Biochemist: Which surface of this Acidobacteriota bacterium cytidine deaminase does the nanobody cover? Both chains are numbered sequentially.

Target: MSNVPLLELKKLIARAYAPYSDFKVAVIIRDRNGKVANGVNVENASYGLTSCAERNAVFSFVANGLEKPAELFLYTETEAFTAPCGACRQVLMEFDPNLPIVMINRDGEEKRVGIRELVPMPFGPEDLDDAK

Starting nanobody: QVQLQESGGGLVQAGGSLRLSCAASGSSISLYNVGWYRQAPGKLRELVAAIFTDGSTEYADSVKGRFTISRDNAKNTVYLQMNSLKAEDTAVYYCNASQLVGSYVPFYWGQGTQVTVSS

Backbone model:
Amino acid sequence: MSNVPLLELKKLIARAYAPYSDFKVAVIIRDRNGKVANGVNVENASYGLTSCAERNAVFSFVANGLEKPAELFLYTETEAFTAPCGACRQVLMEFDPNLPIVMINRDGEEKRVGIRELVPMPFGPEDLDDAK
Amino acid sequence: QVQLQESGGGLVQAGGSLRLSCAASGSSISLYNVGWYRQAPGKLRELVAAIFTDGSTEYADSVKGRFTISRDNAKNTVYLQMNSLKAEDTAVYYCNASQLVGSYVPFYWGQGTQVTVSS
């Protein structure tokens, strides 16, 4: 049975640094061996320097030498499901275009999507080759 | 490894109370984040209440003020006190223990206990 690490996400989200928006996000990426890496958003007064939870989790995943990612869990304390932002979608597409994204809301409800469903018109290197 | 056994379910009239128990063996329950989940027929499993290793608690909005989660380390047991029960509380209730161990999050589930709230 695939288990969402909900209680760990709830503890993790408290570590987010979001003094400007009060919008906290926690991410856990689990690899195919069951190992995890995590991230929370870290805001900056200069919003262009803000780092999203998804990107921070990918950095941790790679830096900790984790193997093939299996699932990404994205948790917010909101009623609506929160999808990765556009920049984070591009980071995730580069990281693993087949990665399942499990969005979890405040009530613990889940919505599962593929990253390709979130980037409906991606621009990639293939688009430059032919202009066909 | 921890083994979990739920008990205390049953049939109760609306407005009544039940106390569910999640008894742990094989390891101390204090090492785990513990959640009570419920699943009604045709619905997804949902978290109802959690107690964390630091003793903090959280509740689903639908049960706040009616349910209380607690831990008794001497009895190695987590409880869910359910008051002012409603028909919509009818479900199988599951206890779950989880923890971060190194870079893993192992999960342990109980077998479940049925709660039925009648009018």

Structural biologist: It covers the target's N-terminal loop, the helix carrying L7, E8, K10 and K11, and the strand from G34 to V36. The binder's N33, L47, A50 and F52 surround target L7, acidic CDR2 residues pair with the helix lysines, and CDR3 spans the loop, E8 and the strand. All structures and binding changes here are computed, not measured.

Biochemist: Would one expect the S103G, F107P mutant to bind less well than the starting design, our incumbent?

Structural biologist: Yes, weaker binding is predicted. In CDR3, S103 rests against target K35 and shares a backbone hydrogen bond with V36, while F107 covers target N3, V4 and P5. Glycine and proline only graze these patches, and a new contact between binder W109 and target M1 apparently cannot compensate.

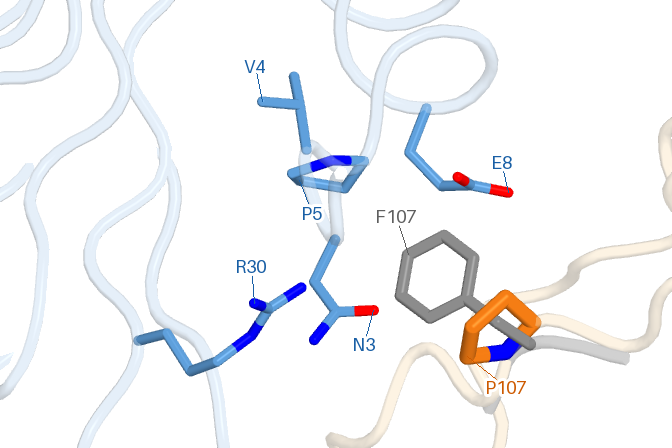
F107P near target N3, V4 and P5, with the old side chain gray, the new one orange and target residues blue. In every panel, a dashed line is a polar contact in that particular model; the text goes by what most predictions agree on, which may be fewer bonds.

Biochemist: Rank Y104F against the incumbent: which binds more strongly?

Structural biologist: Neither; they are predicted to be equivalent. Either ring at this CDR3 position lies against target G34 and K35, suggesting that the hydroxyl adds little. Tyrosine stays.

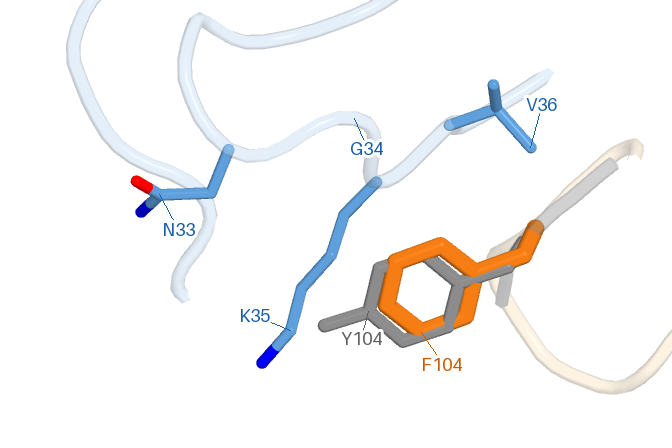
Y104F beside target G34 and K35.

Biochemist: What is your best estimate for G35W with S103Y: does it strengthen, weaken or preserve binding?

Structural biologist: Weakens it greatly, by this prediction. G35 in CDR1 just reaches target L7, and S103 holds the target strand. The mutant has no reliable placement. Either large ring might crowd the interface, but their effects cannot be separated.

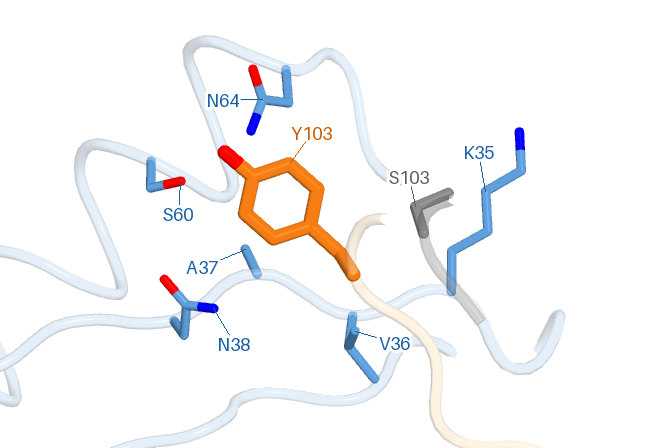
S103Y overlaid on the incumbent's pose, near target K35, V36 and N64.

Biochemist: Is the S98G, F107Y mutant predicted to be the better binder?

Structural biologist: No, predicted far worse, with no dependable binding geometry. Glycine removes the CDR3 hydroxyl that bonds to target E8, while tyrosine adds one to the ring covering the target's N-terminal loop. Either could be responsible.

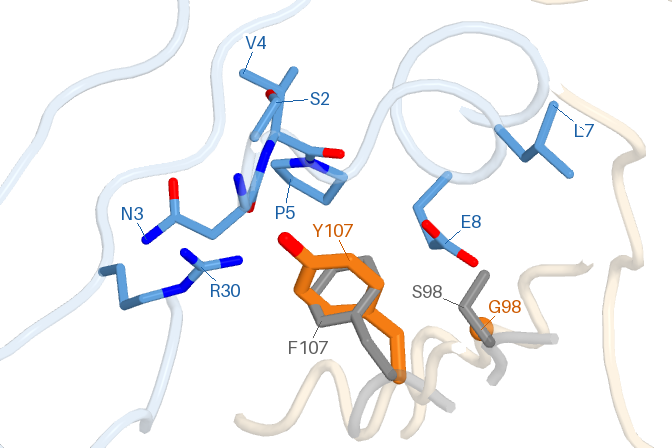
F107Y and S98G with target N3, V4, P5 and E8.

Biochemist: Classify E58R as affinity-enhancing, affinity-reducing or neutral.

Structural biologist: Strongly affinity-reducing, as modelled. E58 in CDR2 forms a salt bridge with target K10, although it also lies near target E77. Arginine plausibly brings repulsion and extra bulk beside that lysine, but the mutant's contacts are too uncertain to tell.

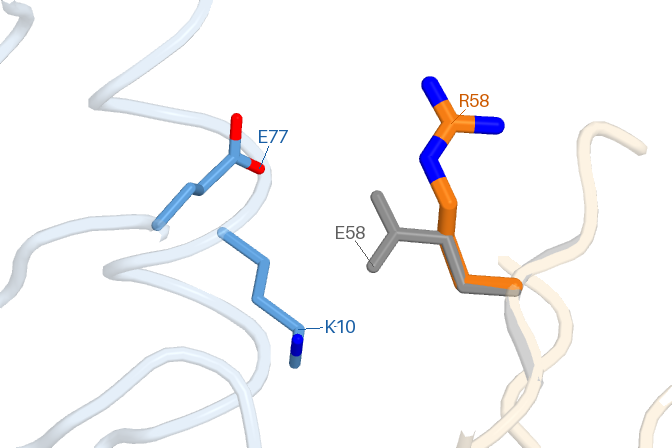
E58R superimposed on the incumbent's pose, with target K10 and E77.

Biochemist: Would you expect S98K with V105R to bind less well than the incumbent?

Structural biologist: Yes, much weaker binding is expected. In CDR3, S98 bonds to target E8, and V105 nestles against target E8 and V36. Positive charges might seem suited to that glutamate, yet no convincing complex emerges, perhaps because these long side chains lack room.

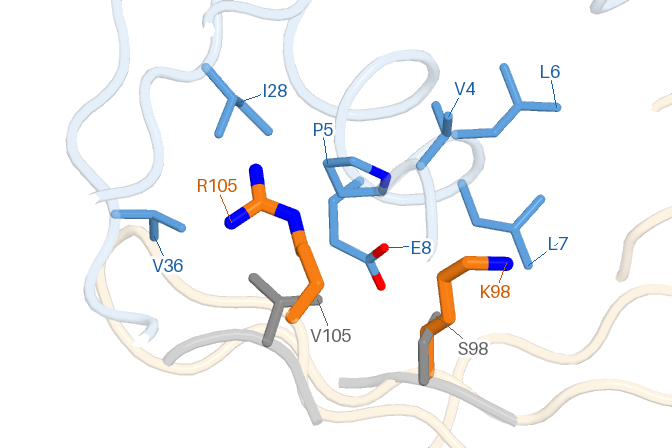
V105R and S98K laid onto the incumbent's pose, near target L7, E8 and V36.

Biochemist: Which binds more strongly, the G35W, A50I mutant or the incumbent?

Structural biologist: The incumbent, by a wide predicted margin. A50 in CDR2 sits against target L7, which binder G35 also skims. Enlarging both probably fills the space that leucine needs, though the mutant cannot be placed with confidence.

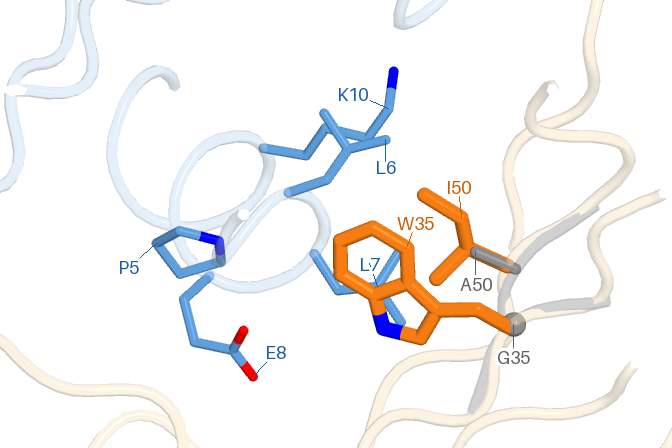
G35W and A50I overlaid on the incumbent's pose, around target L6, L7 and E8.

Biochemist: Would you estimate that S28I with V105I strengthens, weakens or preserves binding?

Structural biologist: Strengthens it, by the computed estimate, so both replacements enter the incumbent. Binder I105 retains valine's contacts with target E8 and V36 and also reaches P5. Position 28 in CDR1 makes no lasting contact before or after. Fuller hydrophobic packing at 105 is a plausible explanation, but neither replacement is tested alone.

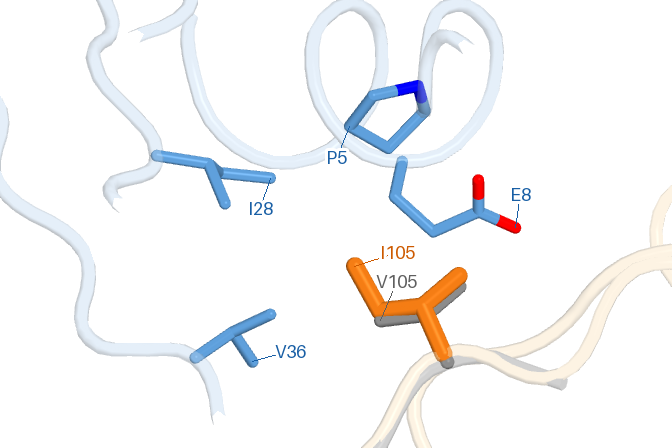
V105I among target P5, E8, I28 and V36.

Biochemist: Is G35R with Y104F predicted to bind better than this new incumbent?

Structural biologist: No, predicted far worse, with no trustworthy pose. Y104F alone is predicted to be neutral in the starting design, so suspicion falls on G35R, which would push a long, charged side chain toward the target's hydrophobic L7.

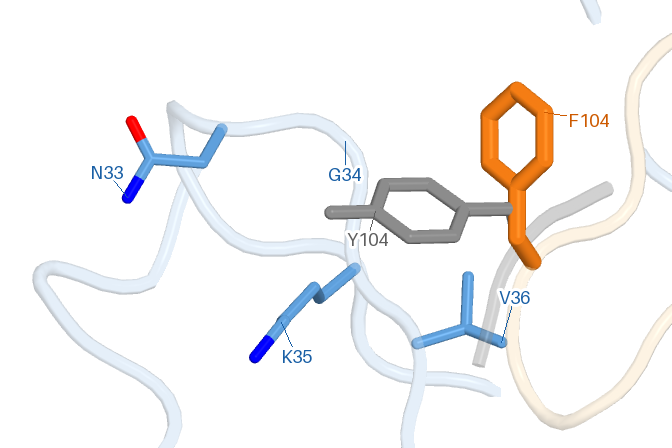
Y104F superimposed on the incumbent's pose, beside target G34 and K35.

Biochemist: Is L100R affinity-enhancing, affinity-reducing or neutral?

Structural biologist: Sharply affinity-reducing, in the prediction. L100 in CDR3 only brushes target V36, and arginine brushes V36 and N38. Those slight contacts explain little, but the pose shifts and framework W109 loses its hydrogen bond to target N3, suggesting an indirect cost.

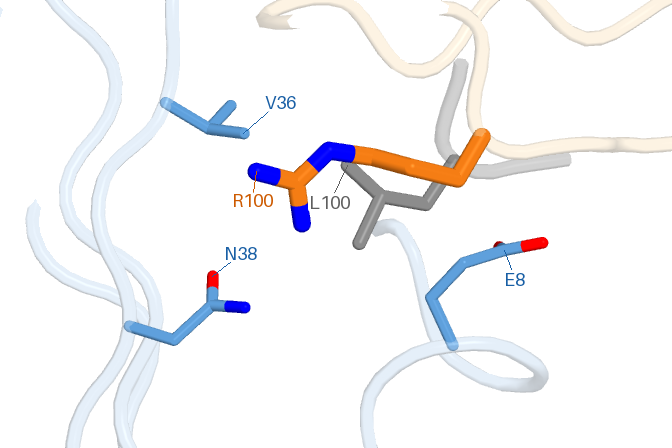
L100R near target E8, V36 and N38.

Biochemist: Would weaker binding be expected from Q99N?

Structural biologist: No, better binding is predicted, and N99 joins the incumbent. Glutamine at this CDR3 position hardly meets target E8, whereas with asparagine the backbone hydrogen-bonds to it. The shorter side chain may let the loop settle differently. Meanwhile, target K11 trades its salt bridge with binder D54 for a hydrogen bond with binder T53.

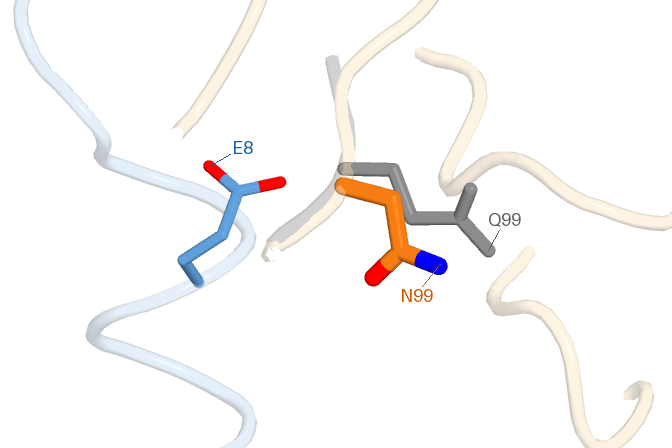
Q99N beside target E8.

Biochemist: How does E58D rank against the incumbent?

Structural biologist: Their predicted binding is equivalent, so E58 stays. Aspartate keeps the salt bridge to target K10, suggesting that either acid can reach it. It also avoids the nearby negative charge of target E77, without evident benefit.

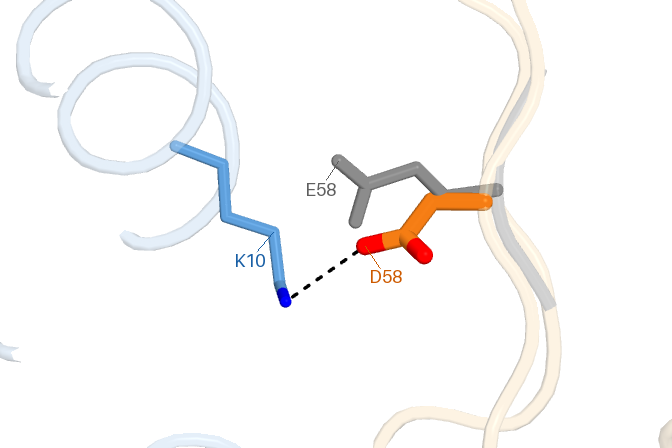
E58D beside target K10.

Biochemist: On the present incumbent, does Y104F strengthen, weaken or preserve binding?

Structural biologist: Preserves it, by this prediction. Phenylalanine again covers target G34 and K35 as tyrosine does, consistent with the flat ring doing the packing. The incumbent keeps Y104.

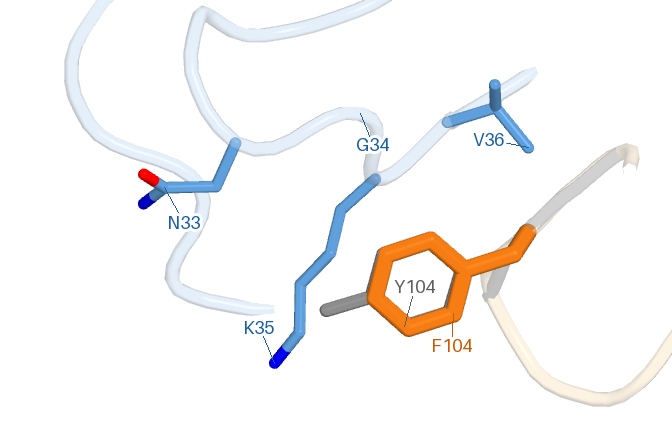
Y104F with target N33, G34, K35 and V36.

Biochemist: Is the L100M mutant predicted to be the better binder?

Structural biologist: No, predicted comparable, and leucine stays. Both side chains graze target E8 and V36, and methionine also skims N38. This peripheral position seems to accept another uncharged, hydrophobic residue more readily than arginine.

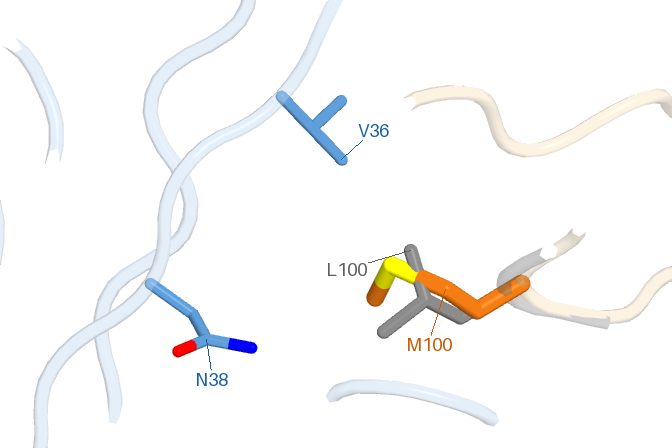
L100M near target V36 and N38.

Biochemist: How would you classify the effect of S98Y on affinity?

Structural biologist: Severely affinity-reducing, as computed, with no credible bound arrangement. Serine offers target E8 a hydroxyl close to the binder's backbone. Tyrosine carries its hydroxyl much farther out, on a ring that probably does not fit.

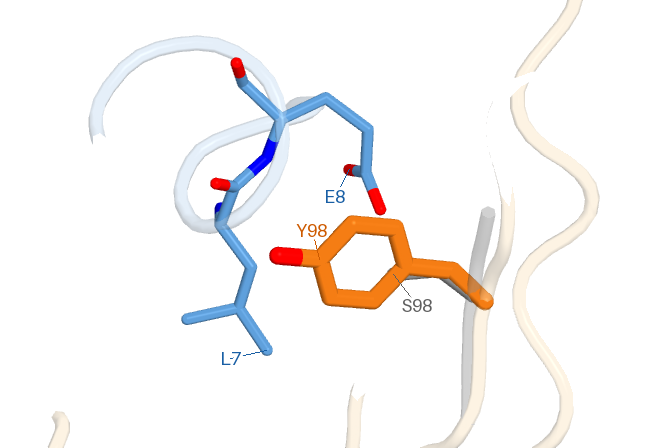
S98Y laid onto the incumbent's pose, near target L7 and E8.

Biochemist: Would you expect V34Y with N99Y to bind less well?

Structural biologist: Yes, far weaker binding is expected. Position 34 in CDR1 still grazes target L7, and position 99 keeps its backbone bond to target E8. However, binder A50 loses its packing against L7, and binder W109 its hydrogen bond to target N3. Added bulk at either position may distort the binding face.

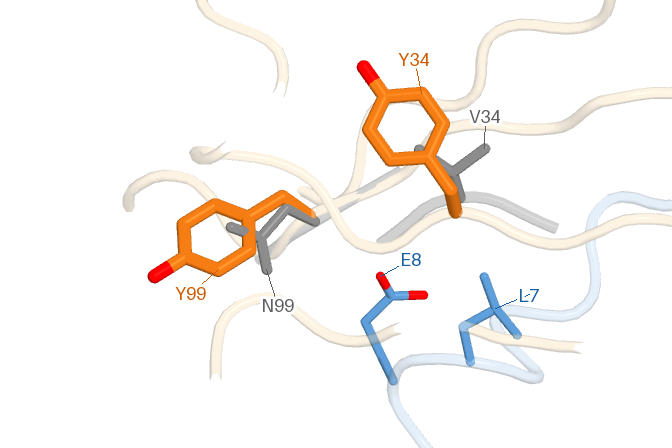
N99Y and V34Y with target L7 and E8.

Biochemist: Between F52E and the incumbent, which binds more strongly?

Structural biologist: The incumbent is predicted to be much stronger. F52 in CDR2 lies across target L7, K10 and K11, and the mutant finds no reliable pose. Glutamate could in principle attract the lysines, but it probably cannot replace a broad nonpolar face against leucine and the lysines' carbon chains.

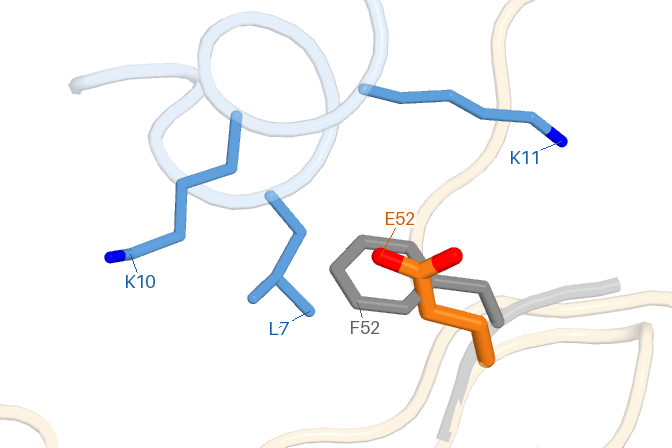
F52E among target L7, K10 and K11.

Biochemist: What is your estimate for E58L with S103L: stronger, weaker or preserved binding?

Structural biologist: Preserved, as modelled, so the incumbent stands. Binder L58 packs against target K10 in place of the salt bridge, while L103 keeps the contact with target K35 and the backbone bond to V36. Target K10 loses contact with binder F52, and target K11 switches from binder T53 back to D54. These changes may offset one another.

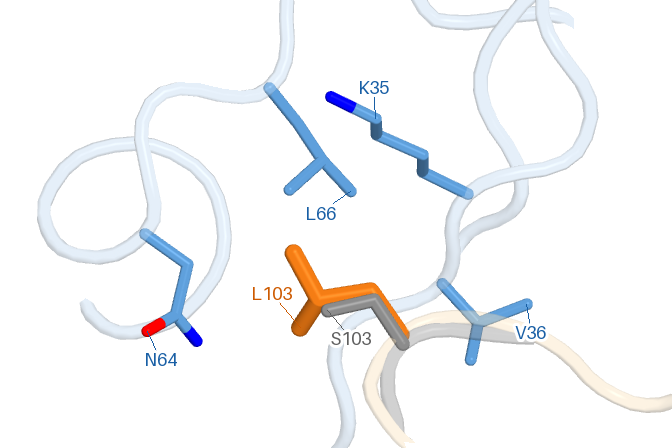
S103L near target K35, V36, N64 and L66.

Biochemist: Which design comes out best overall?

Structural biologist: The one carrying S28I, Q99N and V105I, which has a confident modelled interface and is predicted to bind far better than the start.

Its sequence: QVQLQESGGGLVQAGGSLRLSCAASGSIISLYNVGWYRQAPGKLRELVAAIFTDGSTEYADSVKGRFTISRDNAKNTVYLQMNSLKAEDTAVYYCNASNLVGSYIPFYWGQGTQVTVSS

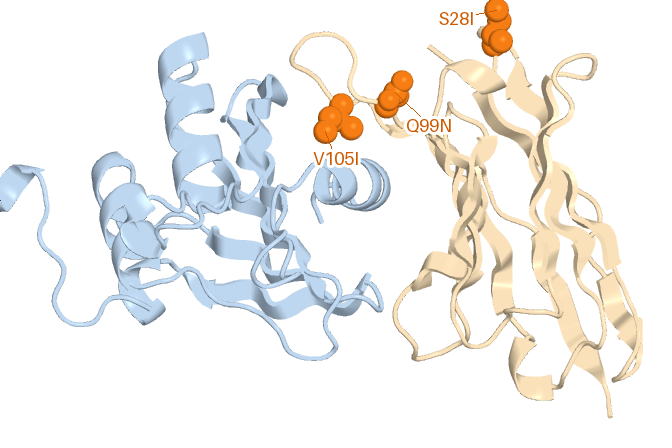
The final complex, with the target pale blue, the binder pale orange and the S28I, Q99N and V105I side chains as orange spheres.

Biochemist: So what does this target want from a binder?

Structural biologist: Around target L7, the predictions favor a nonpolar cradle with room inside: binder L47 and aromatic F52, with small residues at 35 and 50. Target E8 is best served by compact hydrogen-bonding partners, namely binder N33, S98 and the backbone of N99. Binder T53 bonds to target K11, and either acid at 58 suits target K10, although leucine is tolerated there alongside S103L.

Along CDR3, they favor a backbone bond from 103 to target V36, either tyrosine or phenylalanine at 104, and a branched hydrophobic residue at 105, where the final isoleucine touches target P5, E8, I28 and V36. Binder F107 and W109 hold the target's N-terminal loop.

They disfavor arginine at binder positions 58 and 100, glutamate at 52 and tyrosine at 98. Bulk at 35 also looks harmful, though that evidence comes only from paired replacements. A nearby opposite charge on the target seems a poor reason to give up a side chain that already fits.